# Questions at the interface: a nanobody against an archaeal pilin domain

The target is the archaeal Type IV pilin N-terminal domain-containing protein from Methanomassiliicoccales.

Target sequence: MRSPDAEPTHVLLAAAAAIMALMAMSEFQPLEVESIESVGDDTSELTVMVQQCRACTGGFVLNISDGLGGEATAFCPSELLPAGAPAGTAAHIALRRSSEDPDFFIVSSLRLIDRK

Starting nanobody, numbered straight along the chain: QVQLQESGGGLVQAGGSLRLSCAASGGVSRIKIVGWFRQAPGKEREFVAASFWRVDIAYYADSVRGRFTISRDNAKNTVYLEMNSLKPEDTAVYYCAAKISYIWDVDDEEEYAFWGQGTQVTVSS

The two are predicted to dock like this:
Amino acid sequence: MRSPDAEPTHVLLAAAAAIMALMAMSEFQPLEVESIESVGDDTSELTVMVQQCRACTGGFVLNISDGLGGEATAFCPSELLPAGAPAGTAAHIALRRSSEDPDFFIVSSLRLIDRK
Amino acid sequence: QVQLQESGGGLVQAGGSLRLSCAASGGVSRIKIVGWFRQAPGKEREFVAASFWRVDIAYYADSVRGRFTISRDNAKNTVYLEMNSLKPEDTAVYYCAAKISYIWDVDDEEEYAFWGQGTQVTVSS
Repeated sequence: MRSPDAEPTHVLLAAAAAIMALMAMSEFQPLEVESIESVGDDTSELTVMVQQCRACTGGFVLNISDGLGGEATAFCPSELLPAGAPAGTAAHIALRRSSEDPDFFIVSSLRLIDRK
Repeated sequence: QVQLQESGGGLVQAGGSLRLSCAASGGVSRIKIVGWFRQAPGKEREFVAASFWRVDIAYYADSVRGRFTISRDNAKNTVYLEMNSLKPEDTAVYYCAAKISYIWDVDDEEEYAFWGQGTQVTVSS
């Protein structure tokens, strides 16, 4: 006579896979925000206008605006922006405040927007 | 009121080294960027280097890149300019200056709100 030791293995594996997929989807999706003011210590995504882009060691420093009166300065690693961005270029950007200075921002992803 | 004081200038032979210091006091929490500018006799003041105060980002003029290094010690509220491989063309009065905003150009002297009195660097042949 055998009693069940636990739920069937395929049910446990399917439940675990579903949980891991949900955790992966939610854990890595940054919050979309409209304004630079709403960006905090955690990464948020928003659309900005690049007002100025200046090369520095390891990347670029960007001056950006949100079109709502918010302006900010952020570091963008060269891997994300190999050739810089002209003034007036729009971008969808993942952004967080620096722990060293909350008035300074760090870019973790960036996609330039070609508007026609 | 932010106050800046340069030190470390002097006379050095071509190929030599000097380290300048810029000590900041009064309202130092407002500082975002410290820059170095220099003015040779009969010339306009020109940008040399700048360091962000709280983050590790630095800029250099092309004429000094690779020879000069800017650094900071926030515990002493001091920015340093280490000048190596000095040339007679580096002879100038060196000024440190501070910005209280990240926005605007780091090499535009009109954007710097506070200035030191300068320290003379003379490089002889």

Every structure and outcome here is computed, drawn from a model's view of the interface, and none has been measured.

## Y102L, I103S, W104L

Q: Evaluate the effect of Y102L, I103S and W104L, three neighbouring CDR3 substitutions, on the binder's affinity for the target, taking the starting design as the parent.

A: Affinity increases by a large margin, the model predicts, so all three carry forward. W104 only grazes target Q52 and N63. L104 packs against target Q52, R54, V61, L62 and N63, and its backbone hydrogen-bonds to Q52 and R54. Position 102 gives up Y102's hydrogen bond to target D101, and S103 touches the target as lightly as I103 did. The gain probably owes something to a greasy side chain meeting V61 and L62, though the three substitutions are not separated.

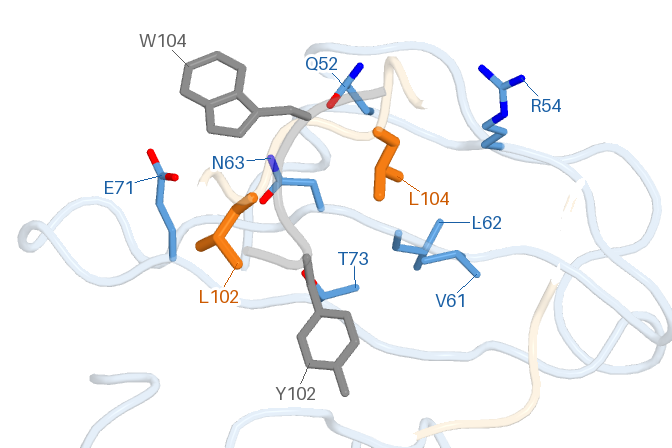
W104L and Y102L, with the old side chains in gray, the new ones in orange and target residues including Q52, R54, V61, L62 and E71 in blue. These views use one predicted model apiece and draw its polar contacts as dashes; the description keeps to bonds found in a majority of the models.

## F52N, A58T

Q: Does the variant with F52N and A58T, both in CDR2, outperform the parent at binding?

A: Yes, it is predicted to outperform it plainly, and it becomes the parent. F52 packs on target V61, T73 and F104, while N52 merely grazes F104. A58 has no steady contact, whereas T58 hydrogen-bonds to target T57 through both backbone and side chain. The new polar contact plausibly outweighs the lost packing, but the pair is tested only together.

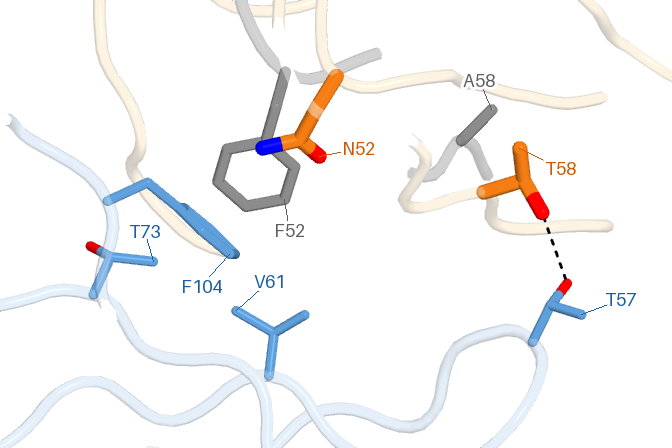
F52N and A58T, shown with target residues T57, V61, T73 and F104.

## I31L, V55P, I57V

Q: Is complex formation with the target favoured or disfavoured by I31L in CDR1 together with V55P and I57V in CDR2?

A: Neither; predicted formation is about unchanged, and the parent stays. Position 31 has no steady target contact before or after. P55 still packs on target F104, as V55 does. V57 keeps I57's packing on C56 and F104 but loses F75. All three substitutions swap one hydrophobic side chain for another, which may be why so little changes.

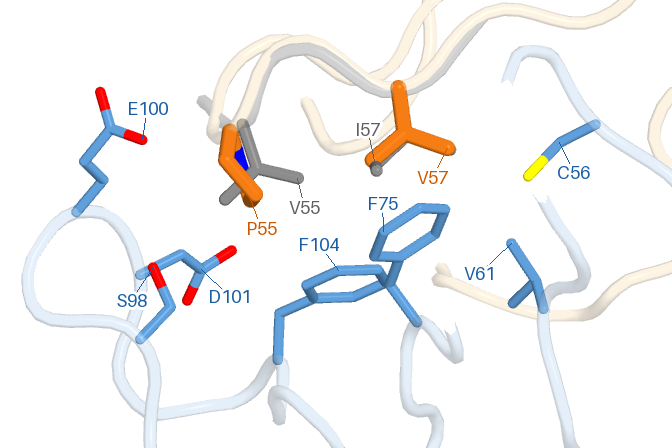
I57V and V55P, shown with target residues including C56, F75, E100 and F104.

## R54I, I57T, T58I

Q: Up, down, or flat: binding after R54I, I57T and T58I, all in CDR2?

A: Down, and far down, by prediction; the parent stays. The binder's R54 forms a salt bridge with target D101, I57 packs on C56, F75 and F104, and T58 hydrogen-bonds to T57. The model offers no dependable pose for the variant, so its new contacts can't be read. One likely factor is that isoleucine at 54 has no charge to offer D101.

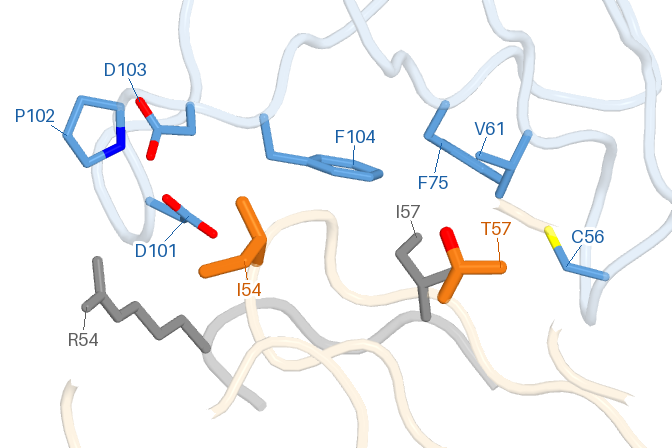
R54I and I57T, laid onto the earlier design's pose, with target residues including C56, F75, D101 and F104.

## V55A, Y59F, L102T

Q: Claim: the variant with V55A and Y59F in CDR2 and L102T in CDR3 is a better binder than the parent. Agree or disagree?

A: Disagree; it is predicted to bind plainly worse, and the parent stays. A55 only grazes target E100 and F104, where V55 packs on F104. T102 loses L102's packing on T73, D103 and F104, though its backbone hydrogen-bonds to N63. F59 keeps all of Y59's contacts, with R54, C56 and V61, and adds A55. The shrunken hydrophobic cover over F104 is a reasonable suspect, with positions 55 and 102 both involved.

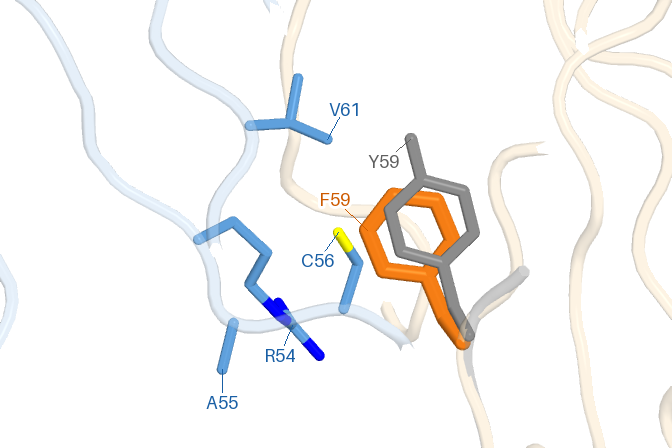
Y59F, shown with target residues R54, A55, C56 and V61.

## T58S, Y59E, L102V

Q: Would the variant with T58S and Y59E in CDR2 and L102V in CDR3 be a stronger or a weaker candidate for binding the target?

A: Weaker, it seems, and by a wide predicted margin; the parent stays. In the parent, T58 hydrogen-bonds to target T57, Y59 packs on R54, C56 and V61, and L102 packs on T73, D103 and F104. No trustworthy pose emerges for the variant. Y59E may hurt by setting a charge against hydrophobic V61, but the other two substitutions can't be cleared.

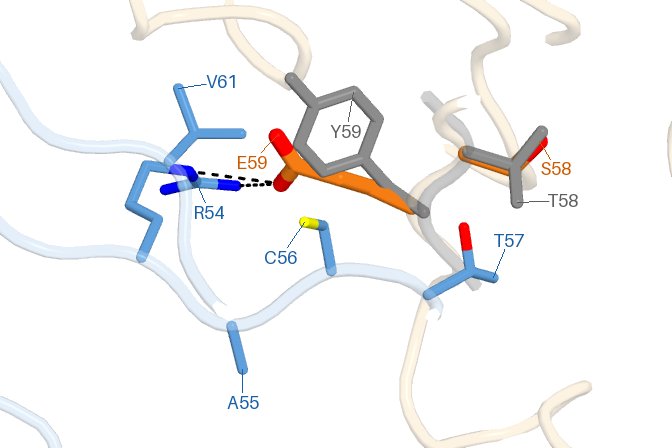
Y59E and T58S, shown with target residues R54, A55, C56, T57 and V61.

## Y59D, L102D

Q: Evaluate the effect of Y59D in CDR2 and L102D in CDR3 on the affinity of the binder for the target.

A: Affinity decreases sharply, according to the model, and the parent stays. D59 gains a salt bridge with target R54 and still packs on C56, but loses V61. D102 just grazes T73, giving up D103 and F104, and the binder's K32 loses its salt bridge with D101. An acid at 102 probably sits poorly near the target's own acids, D101 and D103. The new salt bridge does not rescue the pair.

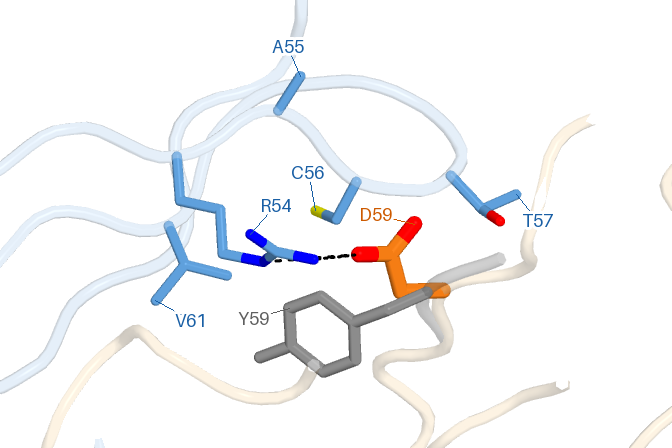
Y59D, shown with target residues R54, A55, C56, T57 and V61.

## V55R, D105S

Q: Does the variant with V55R in CDR2 and D105S in CDR3 outperform the parent at binding?

A: No, it is predicted to underperform by a large margin, and the parent stays. R55 looks busy: a salt bridge with target E100, a hydrogen bond to S98, and packing on F104 and I106. S105 loses D105's hydrogen bond to Q52 and only grazes Q52 and R54. That loss may contribute, but the contacts don't account for so large a drop.

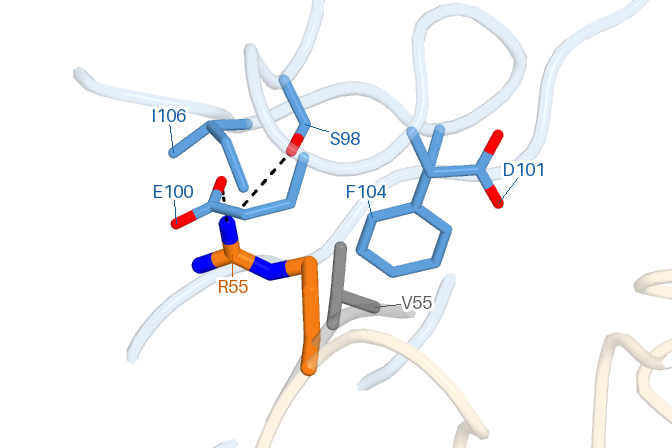
V55R, shown with target residues S98, E100, D101, F104 and I106.

## V106D, D107H

Q: Is complex formation with the target favoured or disfavoured by V106D and D107H, side by side in CDR3?

A: Disfavoured, plainly, in the prediction; the parent stays. V106 packs on target R54, and D106 makes no steady contact. D107 packs on R54 and forms a salt bridge with it, whereas H107 only grazes it. L104 also loses its backbone hydrogen bond to R54. Losing the negative charge that pairs with R54 likely matters, though both substitutions weaken contact with that residue.

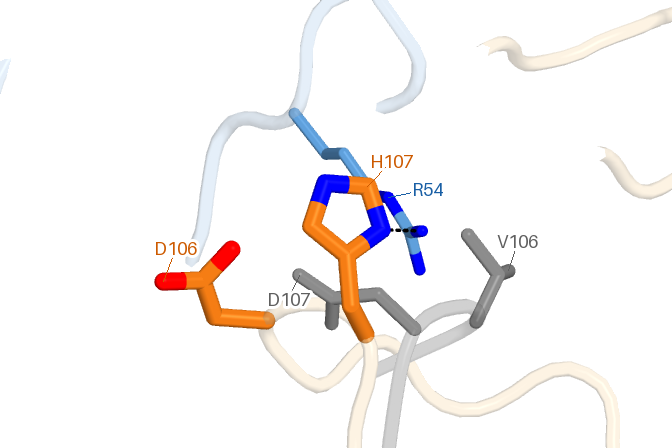
D107H and V106D, shown with target residue R54.

## K32I, D105N, D107T

Q: Up, down, or flat: binding after K32I in CDR1 with D105N and D107T in CDR3?

A: Down by a large margin, the model expects, and the parent stays. K32 forms salt bridges with target D101 and D103, D107 does so with R54, and D105 hydrogen-bonds to Q52. The variant's pose is too uncertain to interpret. All three substitutions remove a charge, so lost electrostatic pairing is a fair inference, without a share for each.

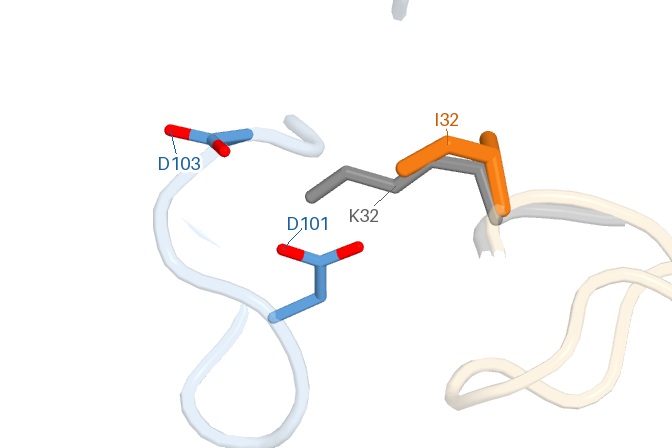
K32I, laid onto the earlier design's pose, with target residues D101 and D103.

## V55L, Y59D, L104P

Q: Claim: the variant with V55L and Y59D in CDR2 and L104P in CDR3 is a better binder than the parent. Agree or disagree?

A: Disagree; it is predicted to bind far worse, and the parent stays. L55 keeps F104 and adds E100. D59 forms a salt bridge with target R54 but loses Y59's packing on V61. P104 keeps the backbone hydrogen bond to R54 while losing C53 and L62. Reduced hydrophobic packing at 59 and 104 may be to blame, but the substitutions are not separated.

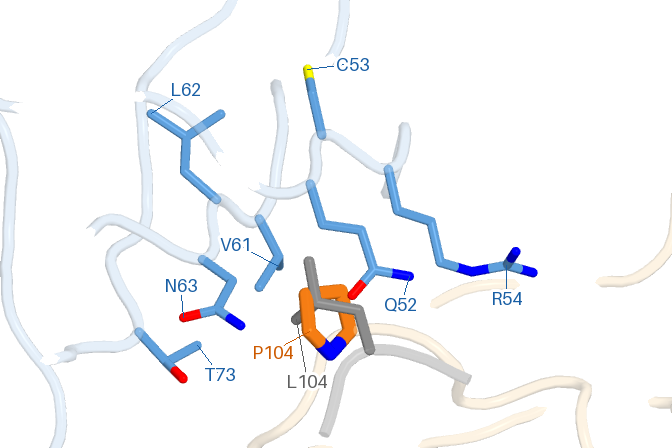
L104P, shown with target residues including Q52, C53, R54, V61 and L62.

## I57L, L102I

Q: Would the variant with I57L in CDR2 and L102I in CDR3 be a stronger or a weaker candidate for binding the target?

A: Weaker, it seems, and the predicted fall is large; the parent stays. L57 keeps target F75 and F104 but loses C56. I102 packs on the same T73, D103 and F104 as L102, and Y59 loses R54. These are modest changes between side chains of equal size and similar greasiness, and they don't explain the size of the drop.

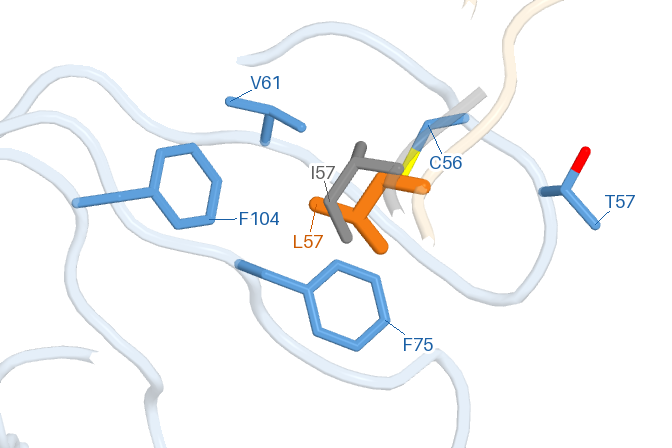
I57L, shown with target residues C56, T57, V61, F75 and F104.

## L104S, D107Q

Q: Evaluate the effect of L104S and D107Q, both in CDR3, on the affinity of the binder for the target.

A: Affinity decreases greatly, by prediction, and the parent stays. L104 packs on target Q52, C53, R54, V61, L62 and N63, and D107 forms a salt bridge with R54. The variant yields no reliable pose. Serine is small and polar and glutamine is uncharged, so neither is likely to replace what it removes.

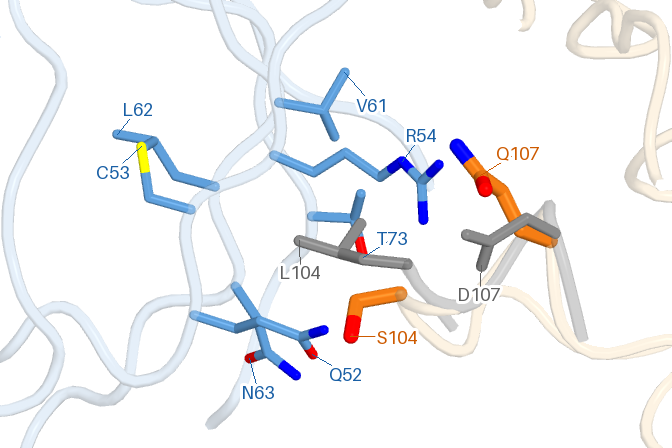
L104S and D107Q, laid onto the earlier design's pose, with target residues including R54, V61, L62 and N63.

## K32S, L102N, L104Y

Q: Does the variant with K32S in CDR1 and L102N and L104Y in CDR3 outperform the parent at binding?

A: No, it is predicted to fall far short, and the parent stays. S32 has no steady contact, so the salt bridges with target D101 and D103 vanish. N102 gains hydrogen bonds to T73 and D101 and keeps F104. Y104 holds Q52, C53 and R54 but loses V61, L62 and N63. The missing charge and the lost hydrophobic packing could both contribute.

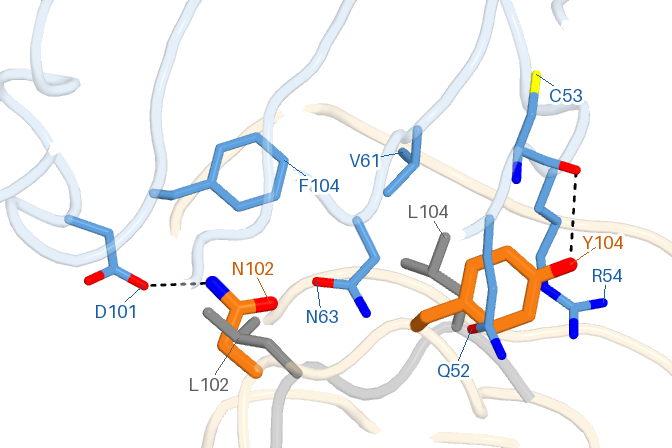
L104Y and L102N, shown with target residues including Q52, R54, V61, D101 and F104.

## R54L, V55S, D107E

Q: Is complex formation with the target favoured or disfavoured by R54L and V55S in CDR2 with D107E in CDR3?

A: Strongly disfavoured, the model predicts, and the parent stays. L54 still packs on target E100 and D101 but cannot form the salt bridge with D101. S55 loses F104 altogether. E107 keeps the salt bridge with R54, though not the packing. The lost charge at 54 and lost greasy contact at 55 are the likelier causes, still entangled.

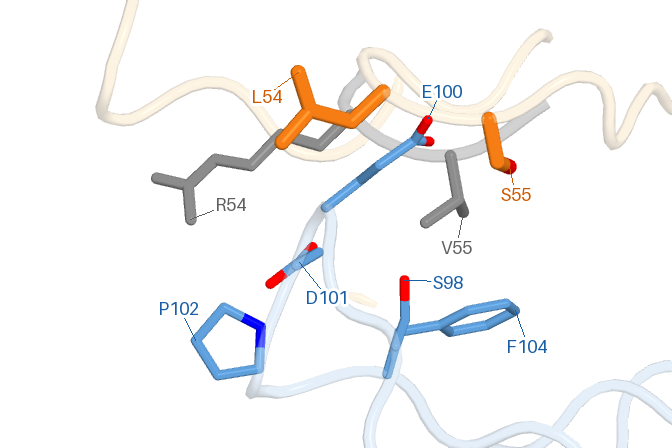
R54L and V55S, shown with target residues including S98, E100, D101 and F104.

## L104R, D105Y, V106W

Q: Up, down, or flat: binding after L104R, D105Y and V106W, three in a row in CDR3?

A: Down, with a large predicted loss; the parent stays. L104 packs on target V61, L62 and their neighbours, D105 hydrogen-bonds to Q52, and V106 packs on R54. No pose can be relied on for the variant. R104 would bring positive charge to a spot beside V61, L62 and the target's own R54, a plausible but unisolated cause.

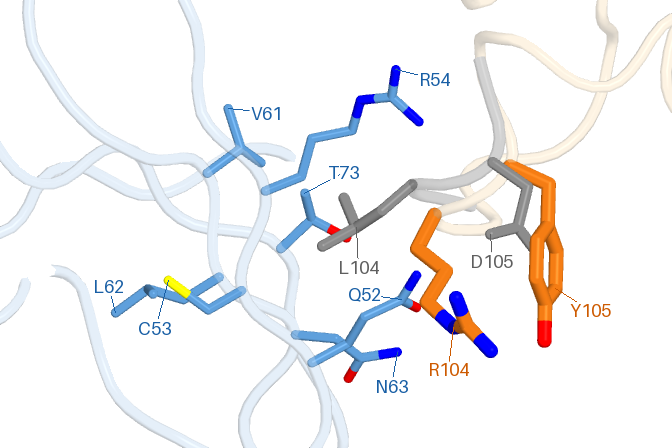
L104R and D105Y, laid onto the earlier design's pose, with target residues including Q52, R54, V61 and L62.

## R54I, T58M, D105N

Q: Claim: the variant with R54I and T58M in CDR2 and D105N in CDR3 is a better binder than the parent. Agree or disagree?

A: Disagree; it is predicted to bind plainly worse, and the parent stays. I54 packs on target E100 and D101 without the salt bridge. M58 keeps the backbone hydrogen bonds to T57 but loses the side chain's own. N105 retains the hydrogen bond to Q52. The lost charge pair at 54 is one likely contributor, alongside the lost bond at 58.

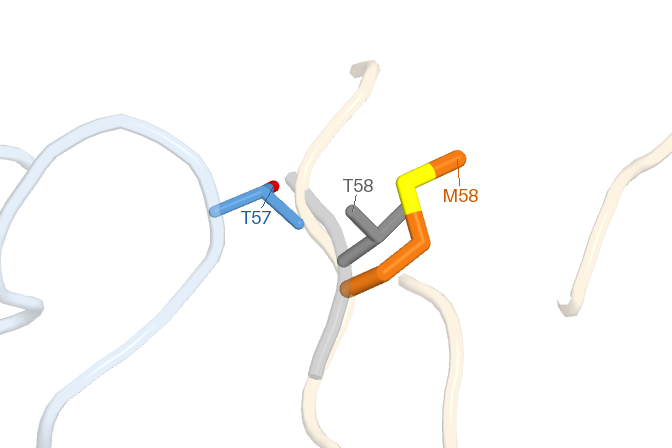
T58M, shown with target residue T57.

## The design that stands

The best design carries Y102L, I103S, W104L, F52N and A58T, and is predicted to bind far better than the start.

Final sequence: QVQLQESGGGLVQAGGSLRLSCAASGGVSRIKIVGWFRQAPGKEREFVAASNWRVDITYYADSVRGRFTISRDNAKNTVYLEMNSLKPEDTAVYYCAAKISLSLDVDDEEEYAFWGQGTQVTVSS

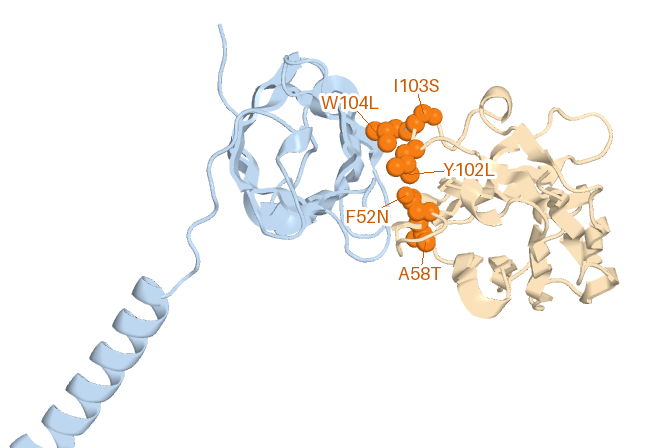
The whole final complex, with the target in pale blue, the binder in pale orange and the side chains that differ from the start as orange spheres.

## What this target wants from a binder

The predictions favor a greasy centre ringed by matched charges. L104 is the anchor, packing around target V61 and L62; proline, serine, tyrosine and arginine there all appear in losing variants. L102 and I57 serve the hydrophobic surface near F104. Valine at 57 is tolerated in a neutral combination, while even leucine at 57 and isoleucine at 102 fall together in one poor variant. Position 55 suits a modest hydrophobic residue, valine or proline.

Around that centre, K32 and the binder's R54 answer the target's acidic D101, with K32 also reaching D103, and D107 answers the target's R54. Every variant that removes one of these charges is predicted to do worse, always in company with other substitutions. D105 is best kept, although asparagine can preserve its hydrogen bond to Q52. T58 suits target T57, and Y59 offers broad packing that an acid does not replace.

The predictions advise against acids at 59 or 102, and against polar or charged side chains at 104. They also caution that an added contact, such as R55's salt bridge, need not mean better binding. Since most substitutions came in groups, these are leanings to test one position at a time.